# Redesigning a minibinder for RsbW

The target is the serine/threonine-protein kinase RsbW from Candidatus Kryptonia.

Target sequence: MTLEIKERLDIGKISDLRAKVKDFLLSNEIDDETAGDVELVVSEILTNIYKHSYKGNDGDVVIRVWVNDEKIEISIRDFGEKFAPEKVKEPDPEVLADHGYGLYIASQIMDKIEYILSHESGMEVILTKYLKKNG

Starting binder sequence: QSIEEKVDRLKKAYKKHQARELGIDEDDEDEEQREAYRDLADWNPESIRRFFRKILEKLEERERSQ

Co-folded model of the target and the binder:
Amino acid sequence: MTLEIKERLDIGKISDLRAKVKDFLLSNEIDDETAGDVELVVSEILTNIYKHSYKGNDGDVVIRVWVNDEKIEISIRDFGEKFAPEKVKEPDPEVLADHGYGLYIASQIMDKIEYILSHESGMEVILTKYLKKNG
Amino acid sequence: QSIEEKVDRLKKAYKKHQARELGIDEDDEDEEQREAYRDLADWNPESIRRFFRKILEKLEERERSQ
């Protein structure tokens, strides 16, 4: 099953976009905990795109989701300025308010995170979570 | 001083951080800005609580091992 969302990302759209991804996962028999975890990751990635790729301005985003028995795969594509992904480091709660933990959160929830910087403009992140089989 | 009280504080700091990243002003007279802030404030995923609880437990374990 696949979902494709093409939207203009603005301040009020992040909530709607992450909810659409969660609802799609729930509709495809993904459990509530897993769908909620992925929703949190999508929220973090969209926040990073809004702030870093579009510098707090509106910009287009394409979200694609693939779900099968083996995995969830999500692509989030922007057309803004490329930015260097931060190194994934374990956060220090004492400084949480000064630094976002978005990539760390994503790394704890997803099994694989890939950045594609080779597009002519913008960036793409591919997120993979493998599903446990019965057993 | 309980783990859950610390988790609650980290959640509040997280939401303030997200508001700053998105440029959402809780005191703005613009209803769209206030609505965006309310949507952020009302969003309370259990996943973020589990995440902060996990981090706090790791830190307490390290302190006992030092």

All structures and shifts in binding described here come from computation, not from experiment.

## 1. Positions 41, 55 and 58

What happens when the binder takes lysine in place of Ala41, leucine in place of Ile55 and arginine in place of Lys58? Ala41 has no steady contact, Ile55 rests on the target's Pro91, Pro93 and Tyr104, and Lys58 grazes Tyr104 and Gln108.

Computed binding goes up, making this the running best. Lys41 stays uninvolved, while Leu55 packs against the target's Glu90, Pro91 and Tyr104. Arg58 forms a salt bridge with Glu90 and hydrogen bonds to Tyr104 and Gln108. Arginine's broad, many-donor tip may explain the gain, though the changes come together.

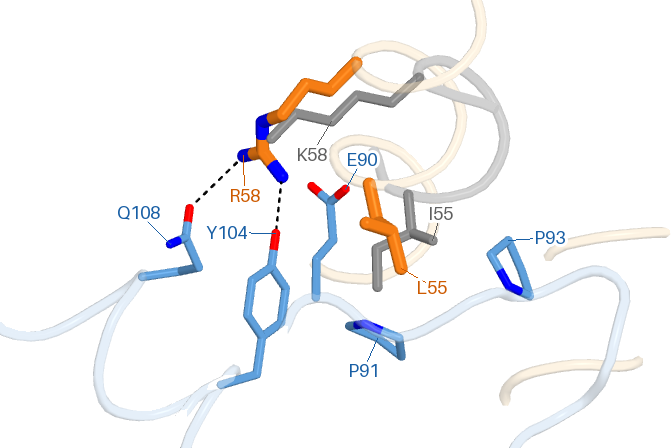
Leucine in place of Ile55 and arginine in place of Lys58 near Glu90, Pro91, Tyr104 and Gln108, with old side chains gray, new ones orange and target residues blue. Throughout, dashed lines are the polar contacts of just the one model drawn; the text follows the consensus of the predictions, so the two can differ.

## 2. Positions 21 and 56

How does the binder fare with tyrosine in place of Glu21 and methionine in place of Leu56? Glu21 pairs with the target's Lys51, and Leu56 only brushes its Pro93.

The design is a far poorer predicted binder than the running best, with no reliable placement on the target. A stiff aromatic ring may fit badly at 21, but either change could be responsible.

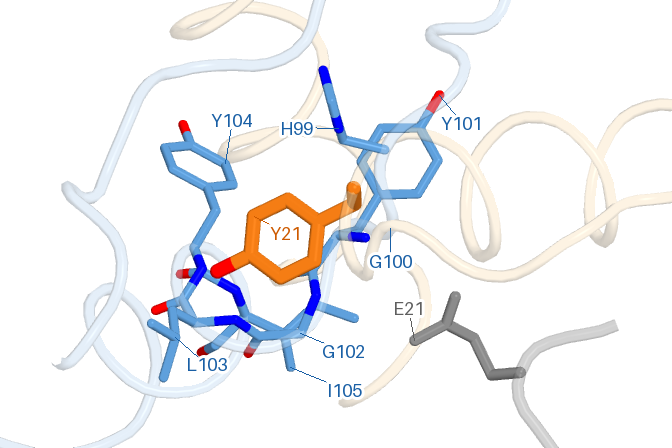
Tyrosine in place of Glu21, overlaid on the earlier pose, with target residues His99 to Ile105.

## 3. Positions 17 and 62

What about tyrosine in place of the binder's His17 and histidine in place of Arg62? His17 lies against the target's His99 and Gly100, hydrogen-bonding to the glycine's backbone. Arg62 pairs with the target's Glu90.

Computed binding goes down sharply, and the pose becomes uncertain. Tyrosine may crowd the target's loop, and the shorter, mostly neutral histidine is a weak substitute in a salt bridge.

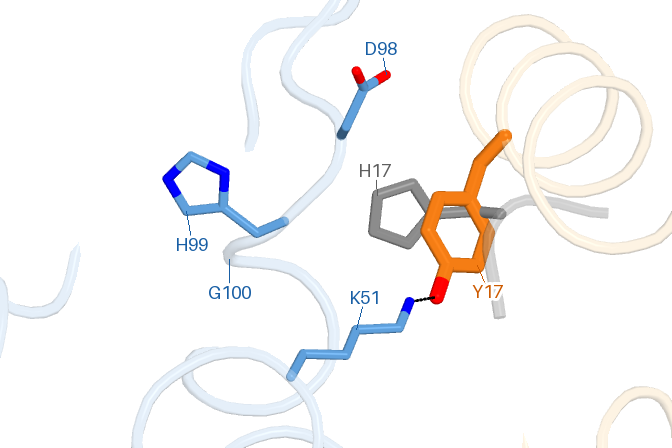
Tyrosine in place of His17, with the target's Lys51, Asp98, His99 and Gly100.

## 4. Positions 21, 43 and 48

What follows from leucine in place of the binder's Glu21, methionine in place of Trp43 and alanine in place of Ile48? Glu21 pairs with the target's Lys51. Trp43, in a loop, covers the target's Arg18, Glu39, Leu40 and Ser43, and Ile48 also meets Leu40.

The modelled interface deteriorates badly, leaving no dependable pose. Shrinking both side chains over the target's Leu40 plausibly strips away hydrophobic packing.

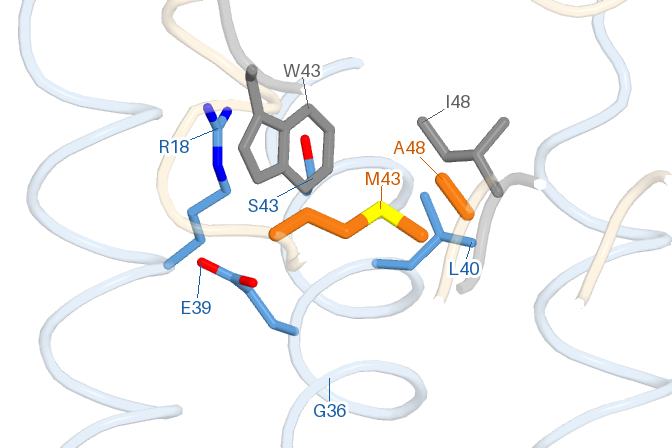
Methionine in place of Trp43 and alanine in place of Ile48, overlaid on the earlier pose, near the target's Arg18, Glu39, Leu40 and Ser43.

## 5. Positions 18 and 50

Which way does the binder move with methionine in place of Gln18 and glutamate in place of Arg50? Gln18 hydrogen-bonds to the target's Thr47, and Arg50 makes salt bridges to its Glu33 and Asp37.

Computed binding goes down. Met18 touches Thr47 without the hydrogen bond, and Glu50 finds no lasting partner. A negative charge facing two acids is a likely cause.

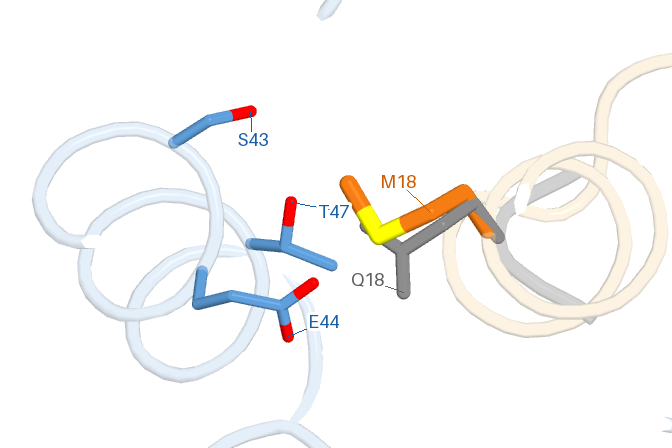
Methionine in place of Gln18, beside the target's Ser43, Glu44 and Thr47.

## 6. Positions 14, 17 and 43

Suppose the binder has serine in place of Tyr14, glutamate in place of His17 and glycine in place of Trp43: what then? Tyr14 hydrogen-bonds to the target's Glu44 and touches Tyr101. His17 meets the target's His99 and Gly100, and Trp43 covers the patch around Leu40.

This is a much poorer predicted binder, without a trustworthy pose. Losing two large aromatic side chains could account for that, so we learn little about Glu17.

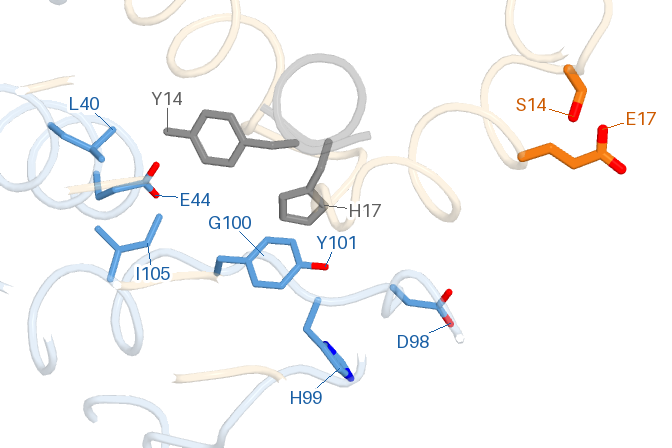
Glutamate in place of His17 and serine in place of Tyr14, overlaid on the earlier pose, near the target's Glu44, His99, Gly100 and Tyr101.

## 7. Positions 21 and 51

What do methionine in place of the binder's Glu21 and valine in place of Phe51 bring? Glu21 has its salt bridge to the target's Lys51, while Phe51 sits on the target's Tyr104, Ile105 and Gln108.

The modelled interface improves, and both changes join the running best. Met21 spreads across the target's Thr47, Asn48, Lys51 and His52. Val51 keeps the old partners and adds Ile109. A few contacts elsewhere fade, but flexible methionine and compact valine may fit these surfaces more closely. Evidently the Lys51 salt bridge is dispensable.

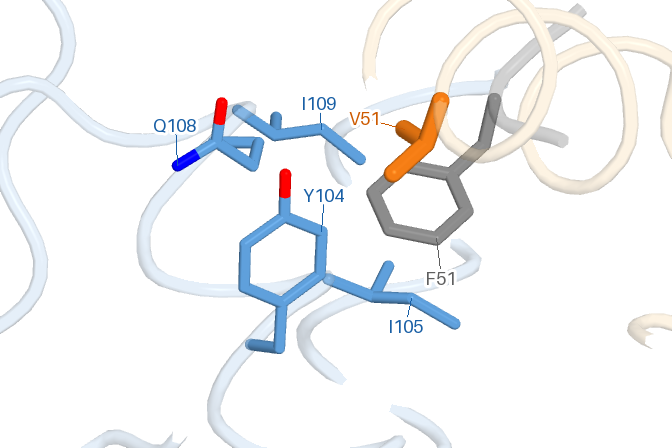
Valine in place of Phe51, against the target's Tyr104, Ile105, Gln108 and Ile109.

## 8. Positions 22, 50 and 55

Where do phenylalanine in place of the binder's Leu22, asparagine in place of Arg50 and glutamate in place of Leu55 lead? Leu22 nestles against the target's Ile11, Thr47 and Tyr50, Arg50 pairs with Glu33 and Asp37, and Leu55 touches Glu90, Pro91 and Tyr104.

Computed binding goes down steeply, and no clear pose emerges. Each change is suspect: added bulk at 22, lost charge at 50, and an acid beside the target's Glu90.

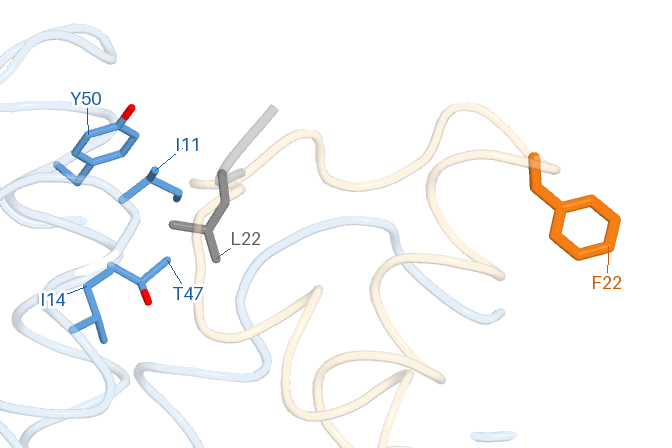
Phenylalanine in place of Leu22, overlaid on the earlier pose, with the target's Ile11, Ile14, Thr47 and Tyr50.

## 9. Positions 17 and 20

What is the effect of glutamate in place of the binder's His17 and asparagine in place of Arg20? His17 now touches the target's Asp98 and hydrogen-bonds to its backbone. Arg20 hardly reaches that residue.

The design is a better predicted binder and becomes the running best. Glu17 packs against the target's His99 and Tyr101 and hydrogen-bonds to the backbone of Gly100, Tyr101 and Gly102. Asn20 has no steady contact, and the binder's Lys6 gains a salt bridge to the target's Glu94. Consecutive backbone NH groups make a good cradle for a carboxylate, the likeliest explanation. Design 6 probably suffered from its other changes.

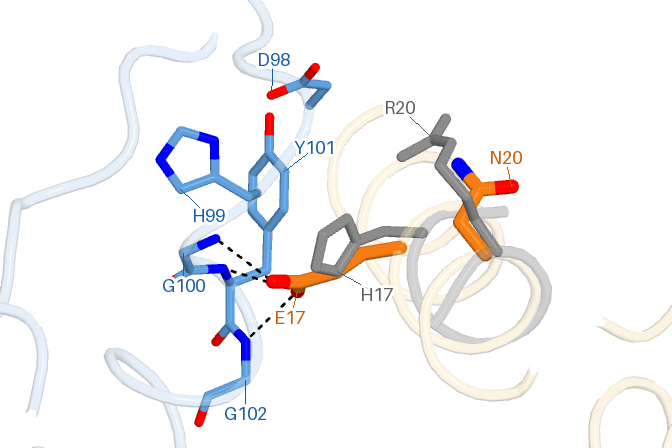
Glutamate in place of His17 and asparagine in place of Arg20, by target residues Asp98 to Gly102.

## 10. Positions 14 and 17

How do asparagine in place of the binder's Tyr14 and leucine in place of Glu17 play out? Tyr14 hydrogen-bonds to the target's Glu44 and packs against Tyr101, Gly102 and Ile105. Glu17 holds the backbone from Gly100 to Gly102.

The modelled interface deteriorates severely and cannot be placed with confidence. Leucine's side chain accepts no hydrogen bonds, and asparagine probably lacks tyrosine's reach.

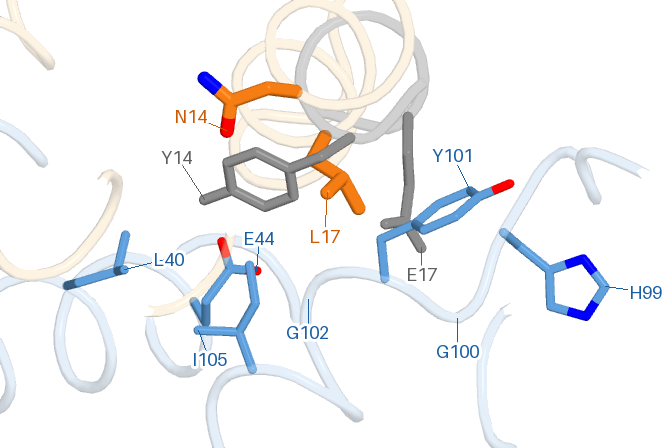
Asparagine in place of Tyr14 and leucine in place of Glu17, overlaid on the earlier pose, near the target's Glu44, Gly100, Tyr101 and Gly102.

## 11. Positions 14, 43 and 58

What if the binder carries glutamine in place of Tyr14, phenylalanine in place of Trp43 and threonine in place of Arg58? Tyr14 spans the target's Glu44 and Tyr101, Trp43 covers the Leu40 patch, and Arg58 hydrogen-bonds to Tyr104.

Computed binding goes down a long way, with the pose unresolved. All three side chains shrink, so the blame cannot be divided, though every replacement of Tyr14 so far accompanies a large loss.

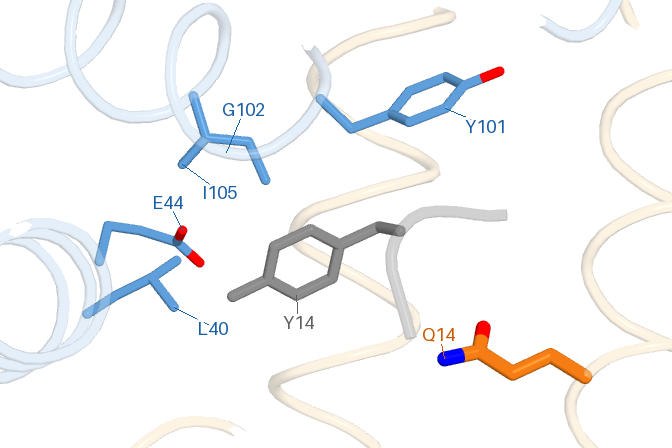
Glutamine in place of Tyr14, overlaid on the earlier pose, among the target's Leu40, Glu44, Tyr101, Gly102 and Ile105.

## 12. Positions 13 and 17

What comes of serine in place of the binder's Ala13 and proline in place of Glu17? Both old residues touch the target's Tyr101, and Glu17 also hydrogen-bonds to the backbone there.

The result is a far poorer predicted binder with no convincing pose. Proline removes the carboxylate and probably distorts the binder's first helix.

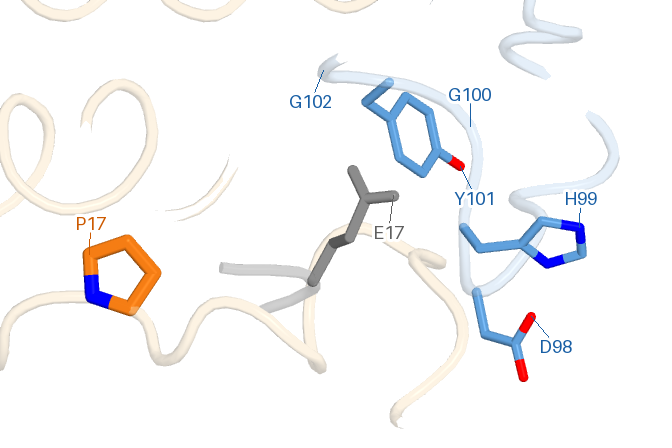
Proline in place of Glu17, overlaid on the earlier pose, beside target residues Asp98 to Gly102.

## 13. Positions 10 and 50

How does the binder respond to valine in place of Leu10 and glutamate in place of Arg50? Leu10 rests on the target's Pro93, and Arg50 pairs with its Glu33 and Asp37.

The modelled interface deteriorates greatly. Val10 touches the target's Tyr101 instead, and Glu50 again has no steady partner. The binder's Lys6 and Arg9 also lose their links to the target's Glu94 and Pro93. A looser hold on that loop may compound the charge repulsion.

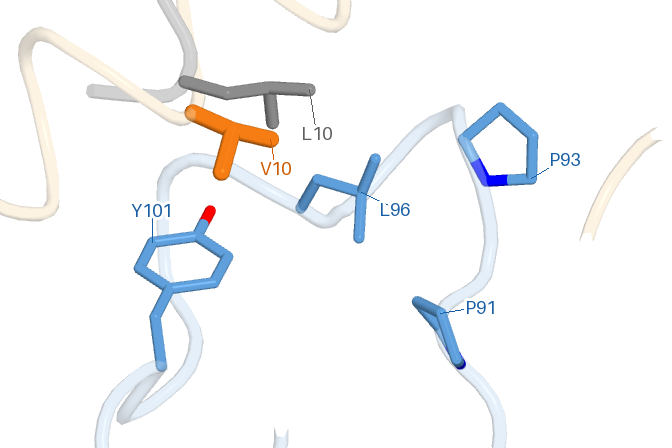
Valine in place of Leu10, with the target's Pro91, Pro93, Leu96 and Tyr101.

## 14. Positions 52 and 62

What do we get from leucine in place of the binder's Phe52 and glutamate in place of Arg62? Phe52 packs against the target's Tyr101 and Ile105, while Arg62 now only skims Glu90.

Computed binding goes down. Neither new residue keeps a steady contact, and the binder's Arg50, Arg58 and Leu59 each lose an interaction. Leucine may be too short to replace the ring, and Glu62 may be repelled by the target's Glu90.

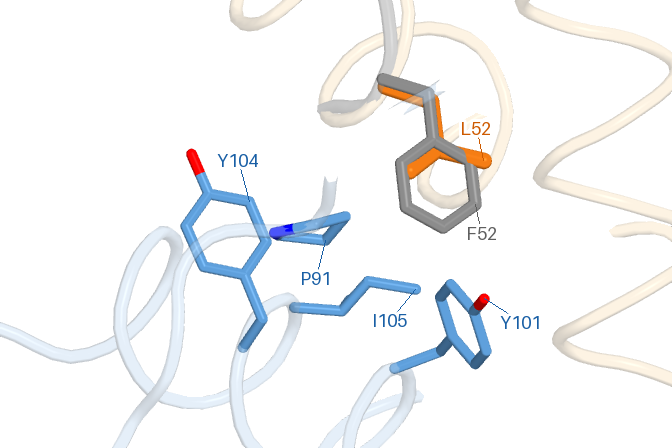
Leucine in place of Phe52, near the target's Pro91, Tyr101, Tyr104 and Ile105.

## 15. Positions 18 and 45

Which way do arginine in place of the binder's Gln18 and valine in place of Pro45 take us? Gln18 hydrogen-bonds to the target's Glu44 and Thr47, and Pro45 touches its Leu40.

This design is a poorer predicted binder, even though Arg18 forms a salt bridge with the target's Glu44 and hydrogen bonds to Ser43 and Thr47. Val45 loses Leu40, and the binder's loop may miss proline's rigidity. The contacts alone do not settle the cause.

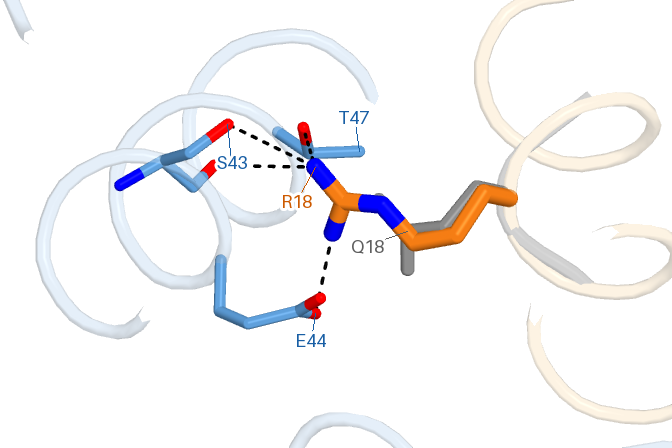
Arginine in place of Gln18, beside the target's Ser43, Glu44 and Thr47.

## 16. Positions 36 and 43

What results from leucine in place of the binder's Ala36 and valine in place of Trp43? Ala36 touches the target's Ile11, and Trp43 covers Arg18, Glu39, Leu40 and Ser43.

The modelled interface deteriorates, though a pose survives. Leu36 still meets Ile11, but Val43 reaches only Arg18 and Leu40. Neighbouring contacts rearrange, apparently without making up for tryptophan's broad surface.

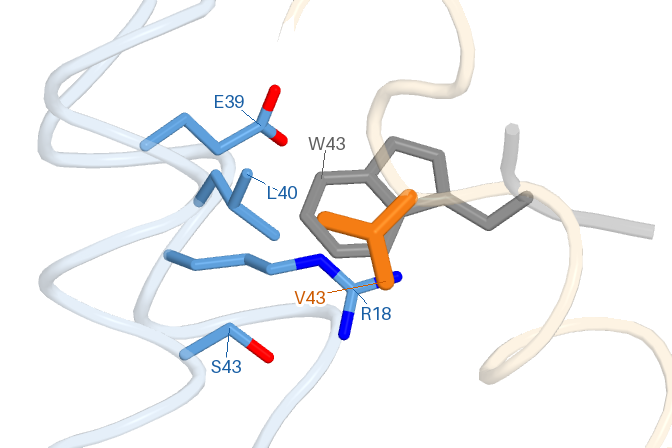
Valine in place of Trp43, with the target's Arg18, Glu39, Leu40 and Ser43.

## What the predictions favor

The best overall is design 9, a far better predicted binder than the start. It carries Glu17, Asn20, Met21, Lys41, Val51, Leu55 and Arg58.

Final binder sequence: QSIEEKVDRLKKAYKKEQANMLGIDEDDEDEEQREAYRDLKDWNPESIRRVFRKLLERLEERERSQ

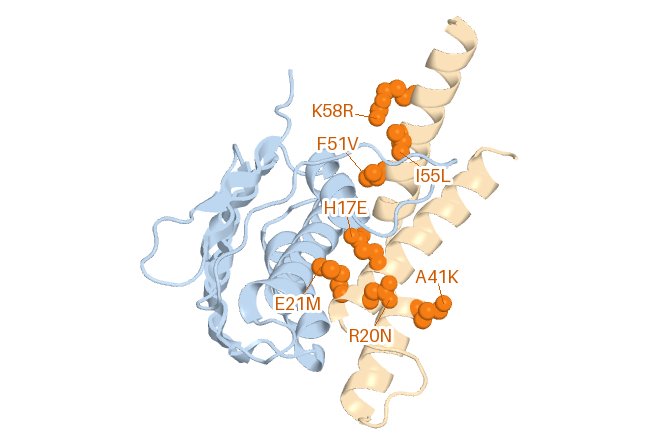
The final complex, with the target pale blue, the binder pale orange and the changed side chains as orange spheres.

Because the changes come in groups, each preference is an inference. On the binder's first helix, the predictions favor tyrosine at 14 between the target's Glu44 and Tyr101, and glutamate at 17 against the backbone from Gly100 to Gly102. Glutamine suits 18, facing the target's Glu44 and Thr47, with flexible methionine at 21 and leucines at 10 and 22.

The target's Leu40 patch appears to want broad hydrophobic cover from the binder's Trp43, Pro45 and Ile48. On the binder's third helix, the predictions favor arginine at 50 for the target's Glu33 and Asp37. Binder residues Val51, Phe52 and Leu55 supply nonpolar packing around the target's Tyr104 and Ile105, and Arg58 adds a hydrogen bond to Tyr104.

They disfavor acids at binder positions 50, 55 and 62, smaller side chains at 14, 43 and 52, and tyrosine, leucine or proline at 17.